Biochemist: Which surface of the target does the binder cover? The target is a 4a-hydroxytetrahydrobiopterin dehydratase from the Bacteroidota/Chlorobiota group, and the binder is a 92-residue miniprotein.

Target: MWKETDGKLQQTFKFKDFSEAFAFMTRVALAAESMQHHPDWSNEYNKVNISLCTHDAGDVITEKDHKLAKAIDKIMA

Starting binder: SSEELLAYLDDEDVAELLEEFEKAFAEYMKDGGTKISFRTFLRLVRTFLRWAIAKSKGDKRKAKYYQRRLLRVLREAGLDGLIPKIKRIFSQ

The predicted pose of the binder on its target:
């Protein structure tokens, strides 16, 4: 699911419509803030692209990224 | 806190208001709206939820404070086109 490319964990999430993508983005945003670790993302209507890395560690993948990826997976479940 | 806001996503009154925010957002994006960064989206949704919670509790003073704050966030983000749609939600 999550692919390691360019030193980042990356995944694209597809939804039925924008309403479902928006609900997902809302939960991801609040969860990421509560964990004090933020993703990079983009949204294209029913698609949400998420990229995870740790900028404070020199733009590499750390355990913070894996924990956030797991939290995002739980939101999708 | 963000955990508090997460808990309110299941509140019936707050969820209804957030749906109106989503609709305004969707209309704006269809009209050629600007892409929104994670940080900007977080500020918008967090501020809107705090307004919605205040409104649902009848706290007029806090509701007015968050209305002004949300409009400021929208202007700073270059999302002025969304303001008329958001103001209609405030009047509900």
């Amino acid at each position: 699911m999550w692919k390691e490319t360019d030193g980042k964990l990356q995944q694209t999430f597809k939804f039925k419509d924008f309403s479902e993508a928006f609900a997902f983005m809302t939960r991801v945003a609040l969860a990421a803030e509560s964990m004090q670790h933020h993703p990079d993302w983009s949204n294209e209507y029913n698609k949400v692209n998420i990229s995870l890395c740790t900028h404070d560690a020199g733009d590499v993948i750390t355990e913070k990224d894996h924990k956030l990826a797991k939290a995002i997976d739980k939101i999708m479940a | 806190s963000s955990e508090e806001l997460l808990a309110y996503l299941d509140d019936e009154d707050v969820a209804e208001l957030l749906e109106e925010f989503e609709k305004a957002f969707a209309e704006y994006m269809k009209d050629g709206g600007t892409k929104i960064s994670f940080r900007t989206f977080l500020r918008l949704v967090r501020t809107f939820l705090r307004w919605a919670i205040a409104k649902s509790k009848g706290d007029k003073r806090k509701a007015k404070y968050y209305q002004r704050r949300l409009l400021r966030v929208l202007r700073e983000a270059g999302l002025d086109g969304l303001i008329p749609k958001i103001k209609r939600i405030f009047s509900q």

Structural biologist: Mainly one face of the target helix running from Phe18 to Ser34, plus nearby His38, Pro39 and Trp41. It is largely nonpolar, with charges at Arg27 and Glu33, and three binder helices lie against it. All structures and binding effects here come from computation, not measurement.

Biochemist: Trial 1 makes binder mutations Phe25Val and Arg46Met. Phe25 in helix 2 rests on the target's Phe18 and Phe22; Arg46 in helix 3 forms a salt bridge with target Glu33. Does the pair gain affinity?

Structural biologist: Yes, predicted affinity improves, making this the incumbent, our best so far. Valine keeps both aromatic partners, methionine grazes target Leu30 and Glu33, and binder Ser2 gains hydrogen bonds to the target backbone at Leu30 and Ser34. The salt bridge seems dispensable, though neither mutation can be credited alone.

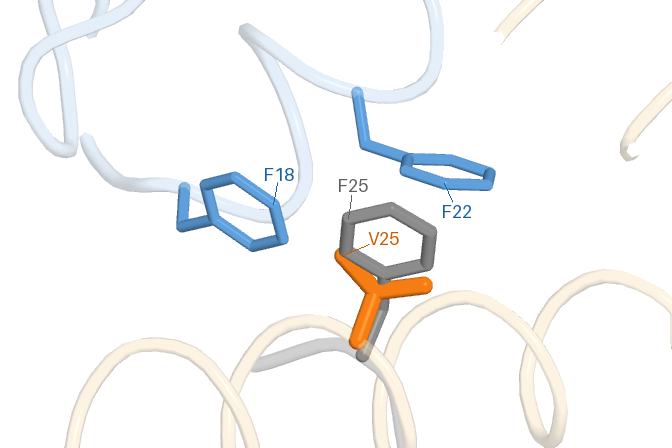
Phe25Val beside target Phe18 and Phe22, with the old side chain gray, the new one orange and target residues blue. Throughout, dashed lines are the polar contacts of just the one model drawn; only those that persist from model to model count as bonds in the text.

Biochemist: Trial 2 brings Glu22Ala, Ala26Asp and Arg39Glu. In helix 2, Glu22 lies against target Phe18, Ser19 and Phe22, and Ala26 against Phe18; Arg39 in helix 3 has no steady partner. Should we expect improvement?

Structural biologist: Yes, improvement is expected, and all three carry forward. Ala22 keeps only target Phe22, Asp26 still meets Phe18, and Glu39 hydrogen-bonds to target His38. That bond may help, as may removing a carboxylate from beside aromatic rings.

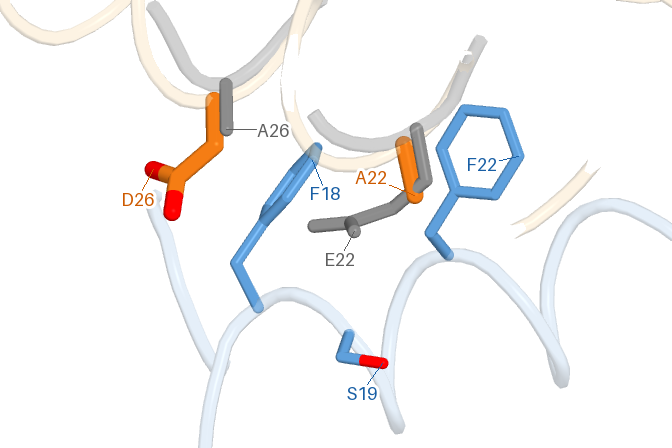
Glu22Ala and Ala26Asp with target Phe18, Ser19 and Phe22.

Biochemist: In trial 3, Leu6 of helix 1 touches target Leu30, and loop residue Ile36 brushes target Trp41. How do Leu6Tyr and Ile36Leu look for binding?

Structural biologist: Promising: modelled binding improves, giving a new incumbent. Tyr6 spans target Arg27 and Leu30, and Leu36 makes a backbone hydrogen bond to target Trp41, although binder Ser2 packs less against Ser34. Broader coverage or a better-seated loop could explain it.

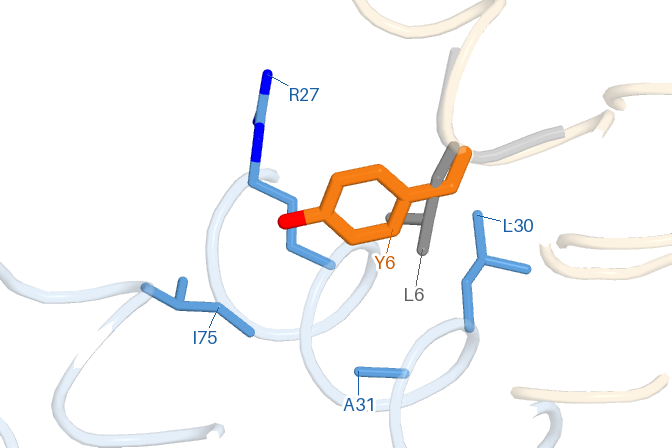
Leu6Tyr with target Arg27, Leu30, Ala31 and Ile75.

Biochemist: Trial 4 is Leu36Pro with Met46Phe, changing that loop residue and the methionine skimming target Leu30 and Glu33. I claim it beats the incumbent. Agree?

Structural biologist: I disagree; it is predicted to bind far worse. Phe46 settles against both target residues, but Pro36 loses the bond to Trp41, and binder Phe38 leaves target Ala32. Proline lacks an amide hydrogen and restricts the backbone, so it may disturb the loop.

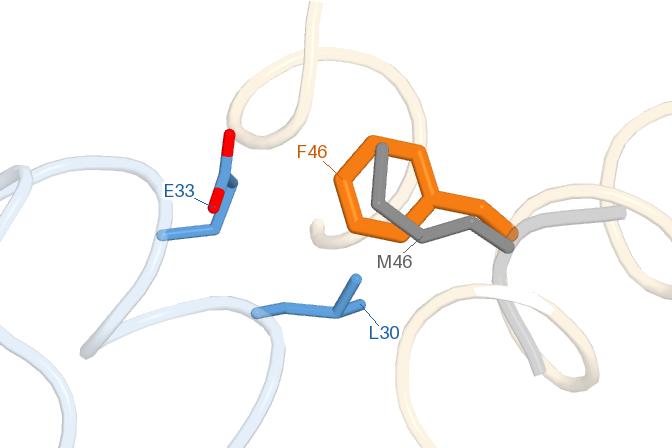
Met46Phe with target Leu30 and Glu33.

Biochemist: Suppose trial 5 swaps in Leu5Trp, Leu9Lys and Lys30Ala. In helix 1, Leu5 touches target Leu30, and Leu9 covers Thr26, Arg27 and Leu30; binder Lys30 has no lasting contact. An upgrade?

Structural biologist: No, a large predicted downgrade. Trp5 keeps target Leu30, but neither Lys9 nor Ala30 engages. Binder Tyr8 takes over Leu9's partners and Ser2 loses its hold on target Leu30 and Glu33, suggesting helix 1 shifts when a charge replaces that leucine.

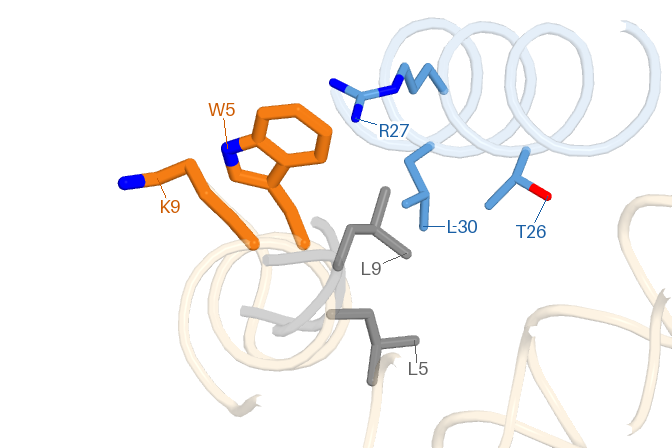
Leu9Lys and Leu5Trp with target Thr26, Arg27 and Leu30.

Biochemist: Trial 6 puts Phe38Arg, Phe41Met and Leu42Phe into helix 3. Phe38 contacts the target's Ala29, Ala32, His38, Pro39 and Trp41; Phe41 its Phe22, Met25, Thr26, Ala29 and Trp41; Leu42 its Ala29 and Glu33. Does binding weaken or strengthen?

Structural biologist: It weakens greatly in the prediction, and the binder cannot be placed reliably. With no trustworthy contacts, I can only suspect that adding charge and reshaping this nonpolar cluster spoils its fit.

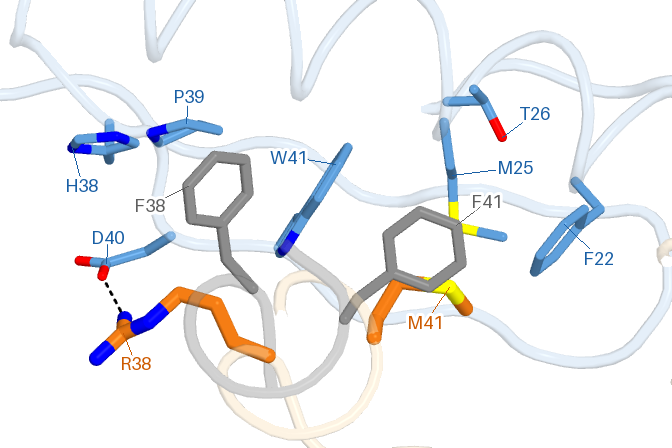
Phe38Arg and Phe41Met with target Phe22, Met25, Thr26, His38, Pro39 and Trp41.

Biochemist: Trial 7 pairs Glu3Asp with Asp26Glu. Binder Glu3 leans on target Ser34, and Asp26 on target Phe18. Is there an affinity gain?

Structural biologist: No, computed affinity is essentially unchanged, so the incumbent stays. Asp3 hydrogen-bonds to target Ser34 and Glu26 still meets Phe18. Both keep their charge, and these positions apparently tolerate a different length.

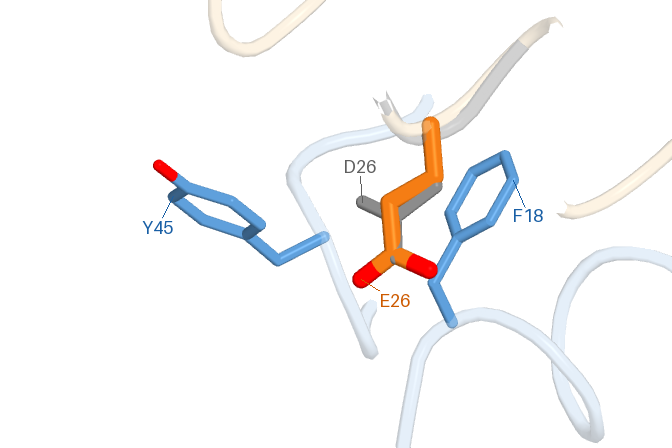
Asp26Glu with target Phe18 and Tyr45.

Biochemist: Trial 8 introduces Ser37Phe and Phe38Glu. Loop residue Ser37 just reaches target Trp41, while Phe38 sits between the target's helix and its His38 loop. Would the binder improve?

Structural biologist: No, expect a steep decline. Phe37 finds target Asn43, but Glu38 retains only Trp41, and the hydrogen bonds from binder Leu36 and Glu39 vanish. A carboxylate probably suits that largely nonpolar niche poorly.

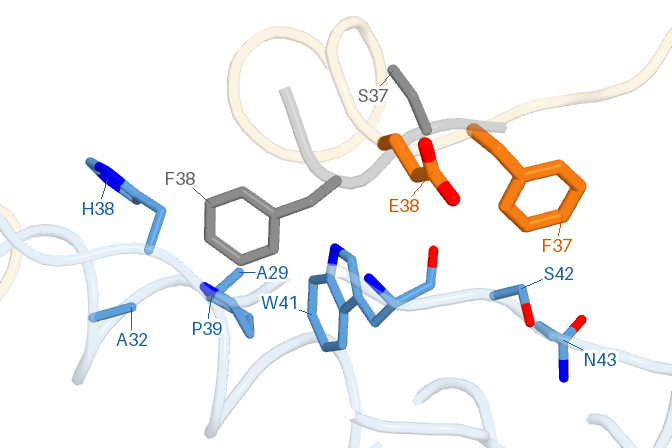
Phe38Glu and Ser37Phe with target Ala29, Ala32, His38, Pro39, Trp41 and Asn43.

Biochemist: How does trial 9 look, with Phe38Met and Phe41Thr replacing the binder rings that share target Ala29 and Trp41?

Structural biologist: Poor; predicted binding deteriorates sharply. Met38 keeps the old partners except target Ala32, whereas Thr41 reaches only Trp41. Binder Ser2 and Glu3 also lose contacts. Threonine is likely too small to cover the target helix, though methionine may contribute to the loss.

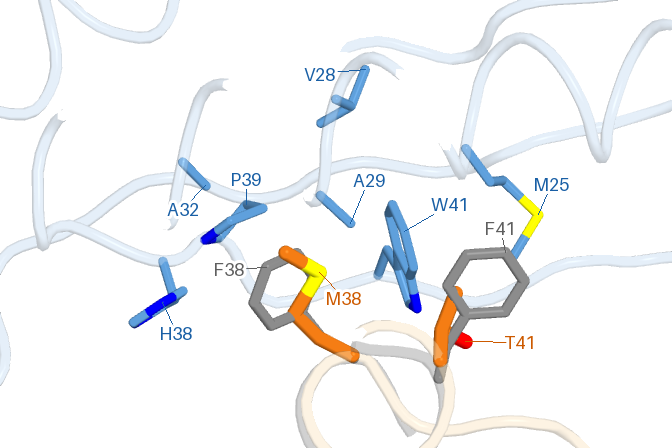
Phe38Met and Phe41Thr with target Met25, Ala29, Ala32, His38, Pro39 and Trp41.

Biochemist: Trial 10 has Leu5Arg, Leu9Lys and Lys35Arg. Both leucines help cover target Leu30, and loop residue Lys35 has no regular partner. Say I claim this binds better.

Structural biologist: I disagree; the modelled binding is much worse. Arg35 gains a salt bridge with target Glu44, but Arg5 and Lys9 disengage, and binder Ser2 again slips from target Leu30 and Glu33. A peripheral ion pair seemingly cannot replace nonpolar packing.

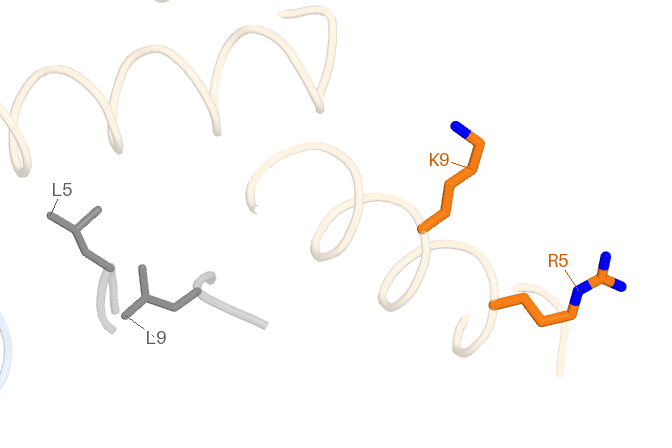
Leu9Lys and Leu5Arg, with the old binder laid onto the new pose and no target residue near enough to draw.

Biochemist: Suppose trial 11 takes Phe21Tyr and Phe38Asn. Phe21 in helix 2 touches target Phe22, and Phe38 fills the niche beside target Pro39. Is that an upgrade?

Structural biologist: No, it is computed to be a major downgrade. Tyr21 keeps target Phe22, and Asn38 hydrogen-bonds to Trp41 but abandons the other partners. Binder Ser2, Leu18 and Leu36 lose contacts too. Polar bonds seem a poor exchange for the ring's coverage.

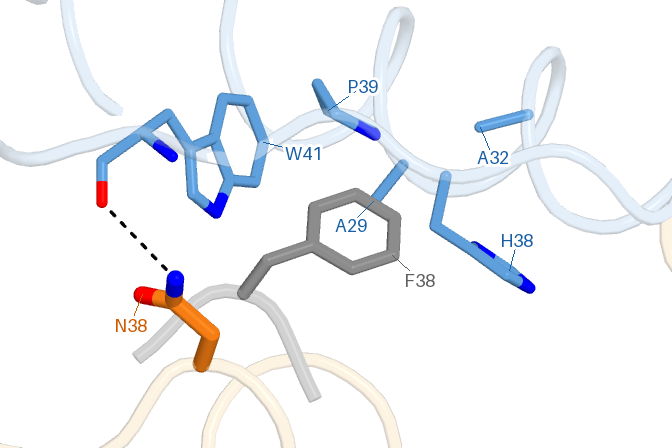
Phe38Asn with target Ala29, Ala32, His38, Pro39 and Trp41.

Biochemist: Trial 12 combines Ala22Ile, Phe41Trp and Leu42Met. Binder Ala22 and Phe41 both meet target Phe22, and Leu42 lies over Ala29 and Glu33. Weaker or stronger?

Structural biologist: Far weaker, by prediction, with no dependable binding arrangement. All three remain nonpolar, so crowding by isoleucine or tryptophan is plausible, but there are no contacts to confirm it.

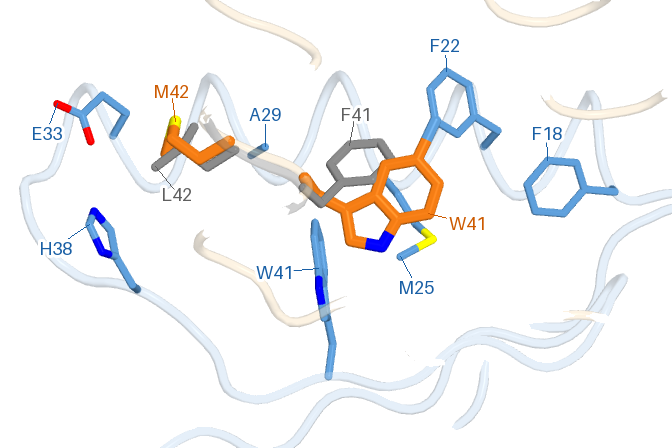
Phe41Trp and Leu42Met with target Phe18, Phe22, Met25, Ala29, Glu33, His38 and Trp41.

Biochemist: Trial 13 alters helix 1 with Ser2Trp and Asp10Lys. Ser2 bonds to the target backbone at Leu30 and Ser34, and Asp10 pairs with target Arg27. Do these raise affinity?

Structural biologist: No, predicted affinity drops heavily. Trp2 relocates to target Ser19, Phe22 and Ala23, Lys10 has no stable partner, and binder Glu3 and Leu5 lose theirs. Extra bulk, repulsion from target Arg27, or both may displace the helix.

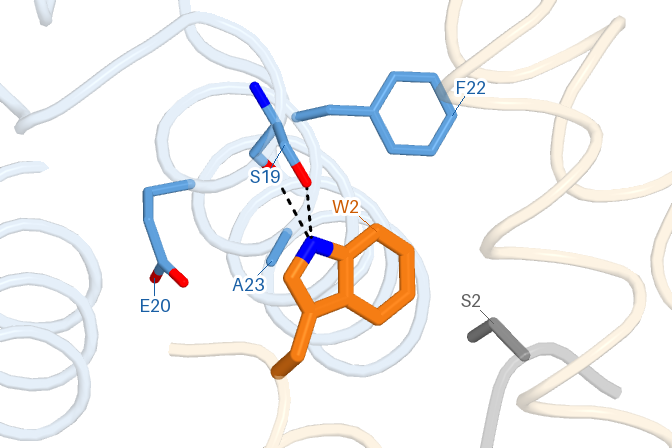
Ser2Trp with target Ser19, Glu20, Phe22 and Ala23, the old binder laid onto the new pose.

Biochemist: In trial 14, binder Leu18 of helix 2 touches target Phe22, and Leu42 touches Ala29 and Glu33. Should Leu18Met with Leu42Arg improve things?

Structural biologist: No, expect a decline. Met18 only skims target Phe22 and Thr26. Arg42 forms a salt bridge with Glu33 but gives up Ala29, while binder Met46 closes on target Leu30. The lost leucine packing probably outweighs those gains.

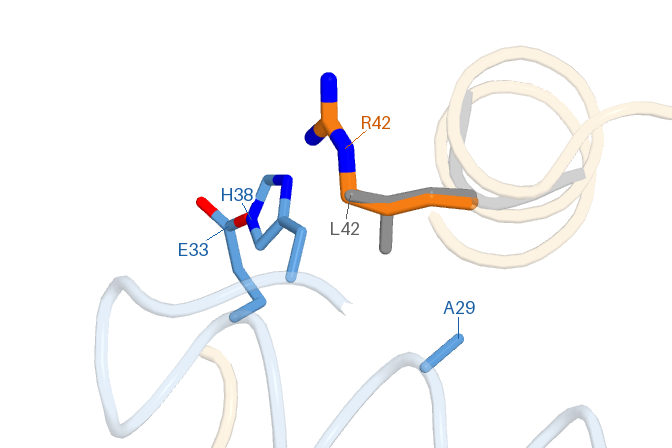
Leu42Arg with target Ala29, Glu33 and His38.

Biochemist: How about trial 15, Tyr6Asp with Val25Leu? Tyr6 lies across target Arg27 and Leu30, and Val25 against target Phe18 and Phe22.

Structural biologist: Unremarkable, with predicted binding about level, so neither is kept. Asp6 hardly reaches its partners, Leu25 retains both rings, and binder Glu3 gains a hydrogen bond to target Ser34. Tyrosine therefore looks nonessential, unless the other changes compensate.

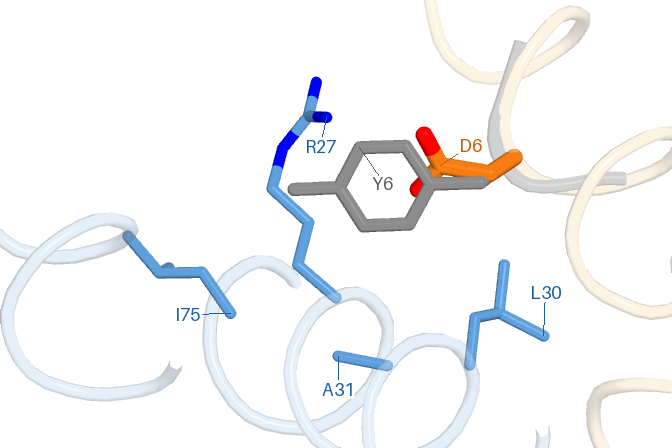
Tyr6Asp with target Arg27, Leu30, Ala31 and Ile75.

Biochemist: Trial 16 joins Glu3Asp, beside target Ser34, with Phe38Val, in the niche by target Ala32 and Pro39. I claim it outdoes the incumbent. Agree?

Structural biologist: I disagree; it is predicted to bind worse. Asp3 again bonds to target Ser34, Val38 reaches only Trp41, and binder Leu36 and Glu39 lose their hydrogen bonds. Since Glu3Asp appeared harmless in trial 7, valine is the likelier cause: nonpolar, but too short.

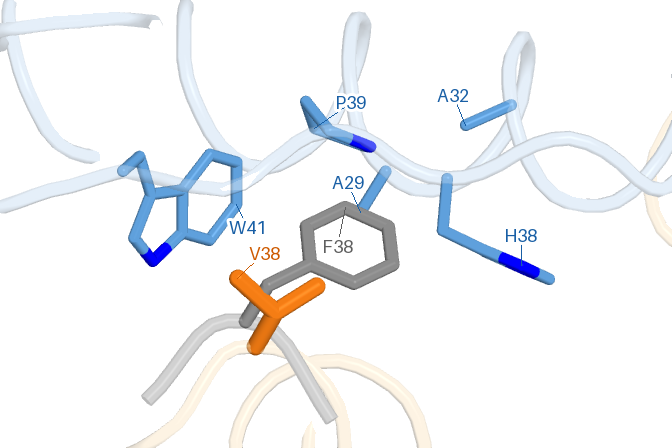
Phe38Val with target Ala29, Ala32, His38, Pro39 and Trp41.

Biochemist: Which design comes out best overall?

Structural biologist: The one from trial 3, carrying Leu6Tyr, Glu22Ala, Phe25Val, Ala26Asp, Ile36Leu, Arg39Glu and Arg46Met. It is predicted to bind far better than the starting design, with a confidently modelled interface.

Final binder: SSEELYAYLDDEDVAELLEEFAKAVDEYMKDGGTKLSFETFLRLVMTFLRWAIAKSKGDKRKAKYYQRRLLRVLREAGLDGLIPKIKRIFSQ

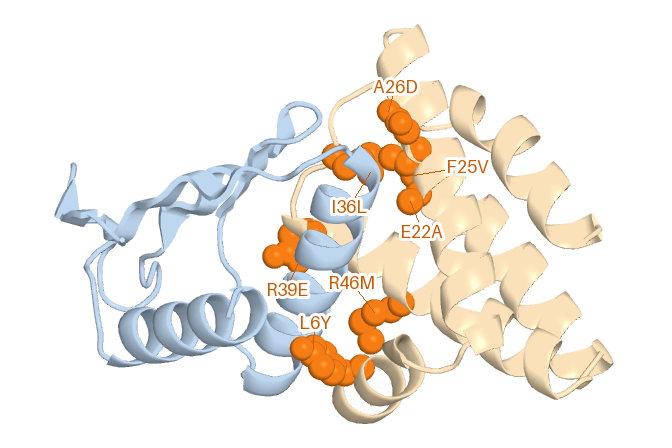
The final complex, target pale blue and binder pale orange, with side chains that differ from the start as orange spheres.

Biochemist: So what does this target want from a binder?

Structural biologist: The predictions favor a well-fitted nonpolar center, though every trial changes several residues, so individual roles are inferred. Keep binder Phe38 and Phe41 around target Ala29 and Trp41, with Leu42 alongside. Keep binder Leu5 and Leu9 over target Leu30, and nonpolar residues at binder positions 18, 21 and 25 around target Phe22.

At the edges, they favor a small Ser2 bonding to the target backbone, Asp10 facing target Arg27, Glu39 reaching target His38, and a binder backbone at position 36 that can bond to target Trp41. Binder positions 3, 6, 25 and 26 seem to allow some variation. Avoid proline at 36, charges replacing the interface leucines, smaller or polar residues at 38, resizing at 41, and trading nonpolar packing for a salt bridge.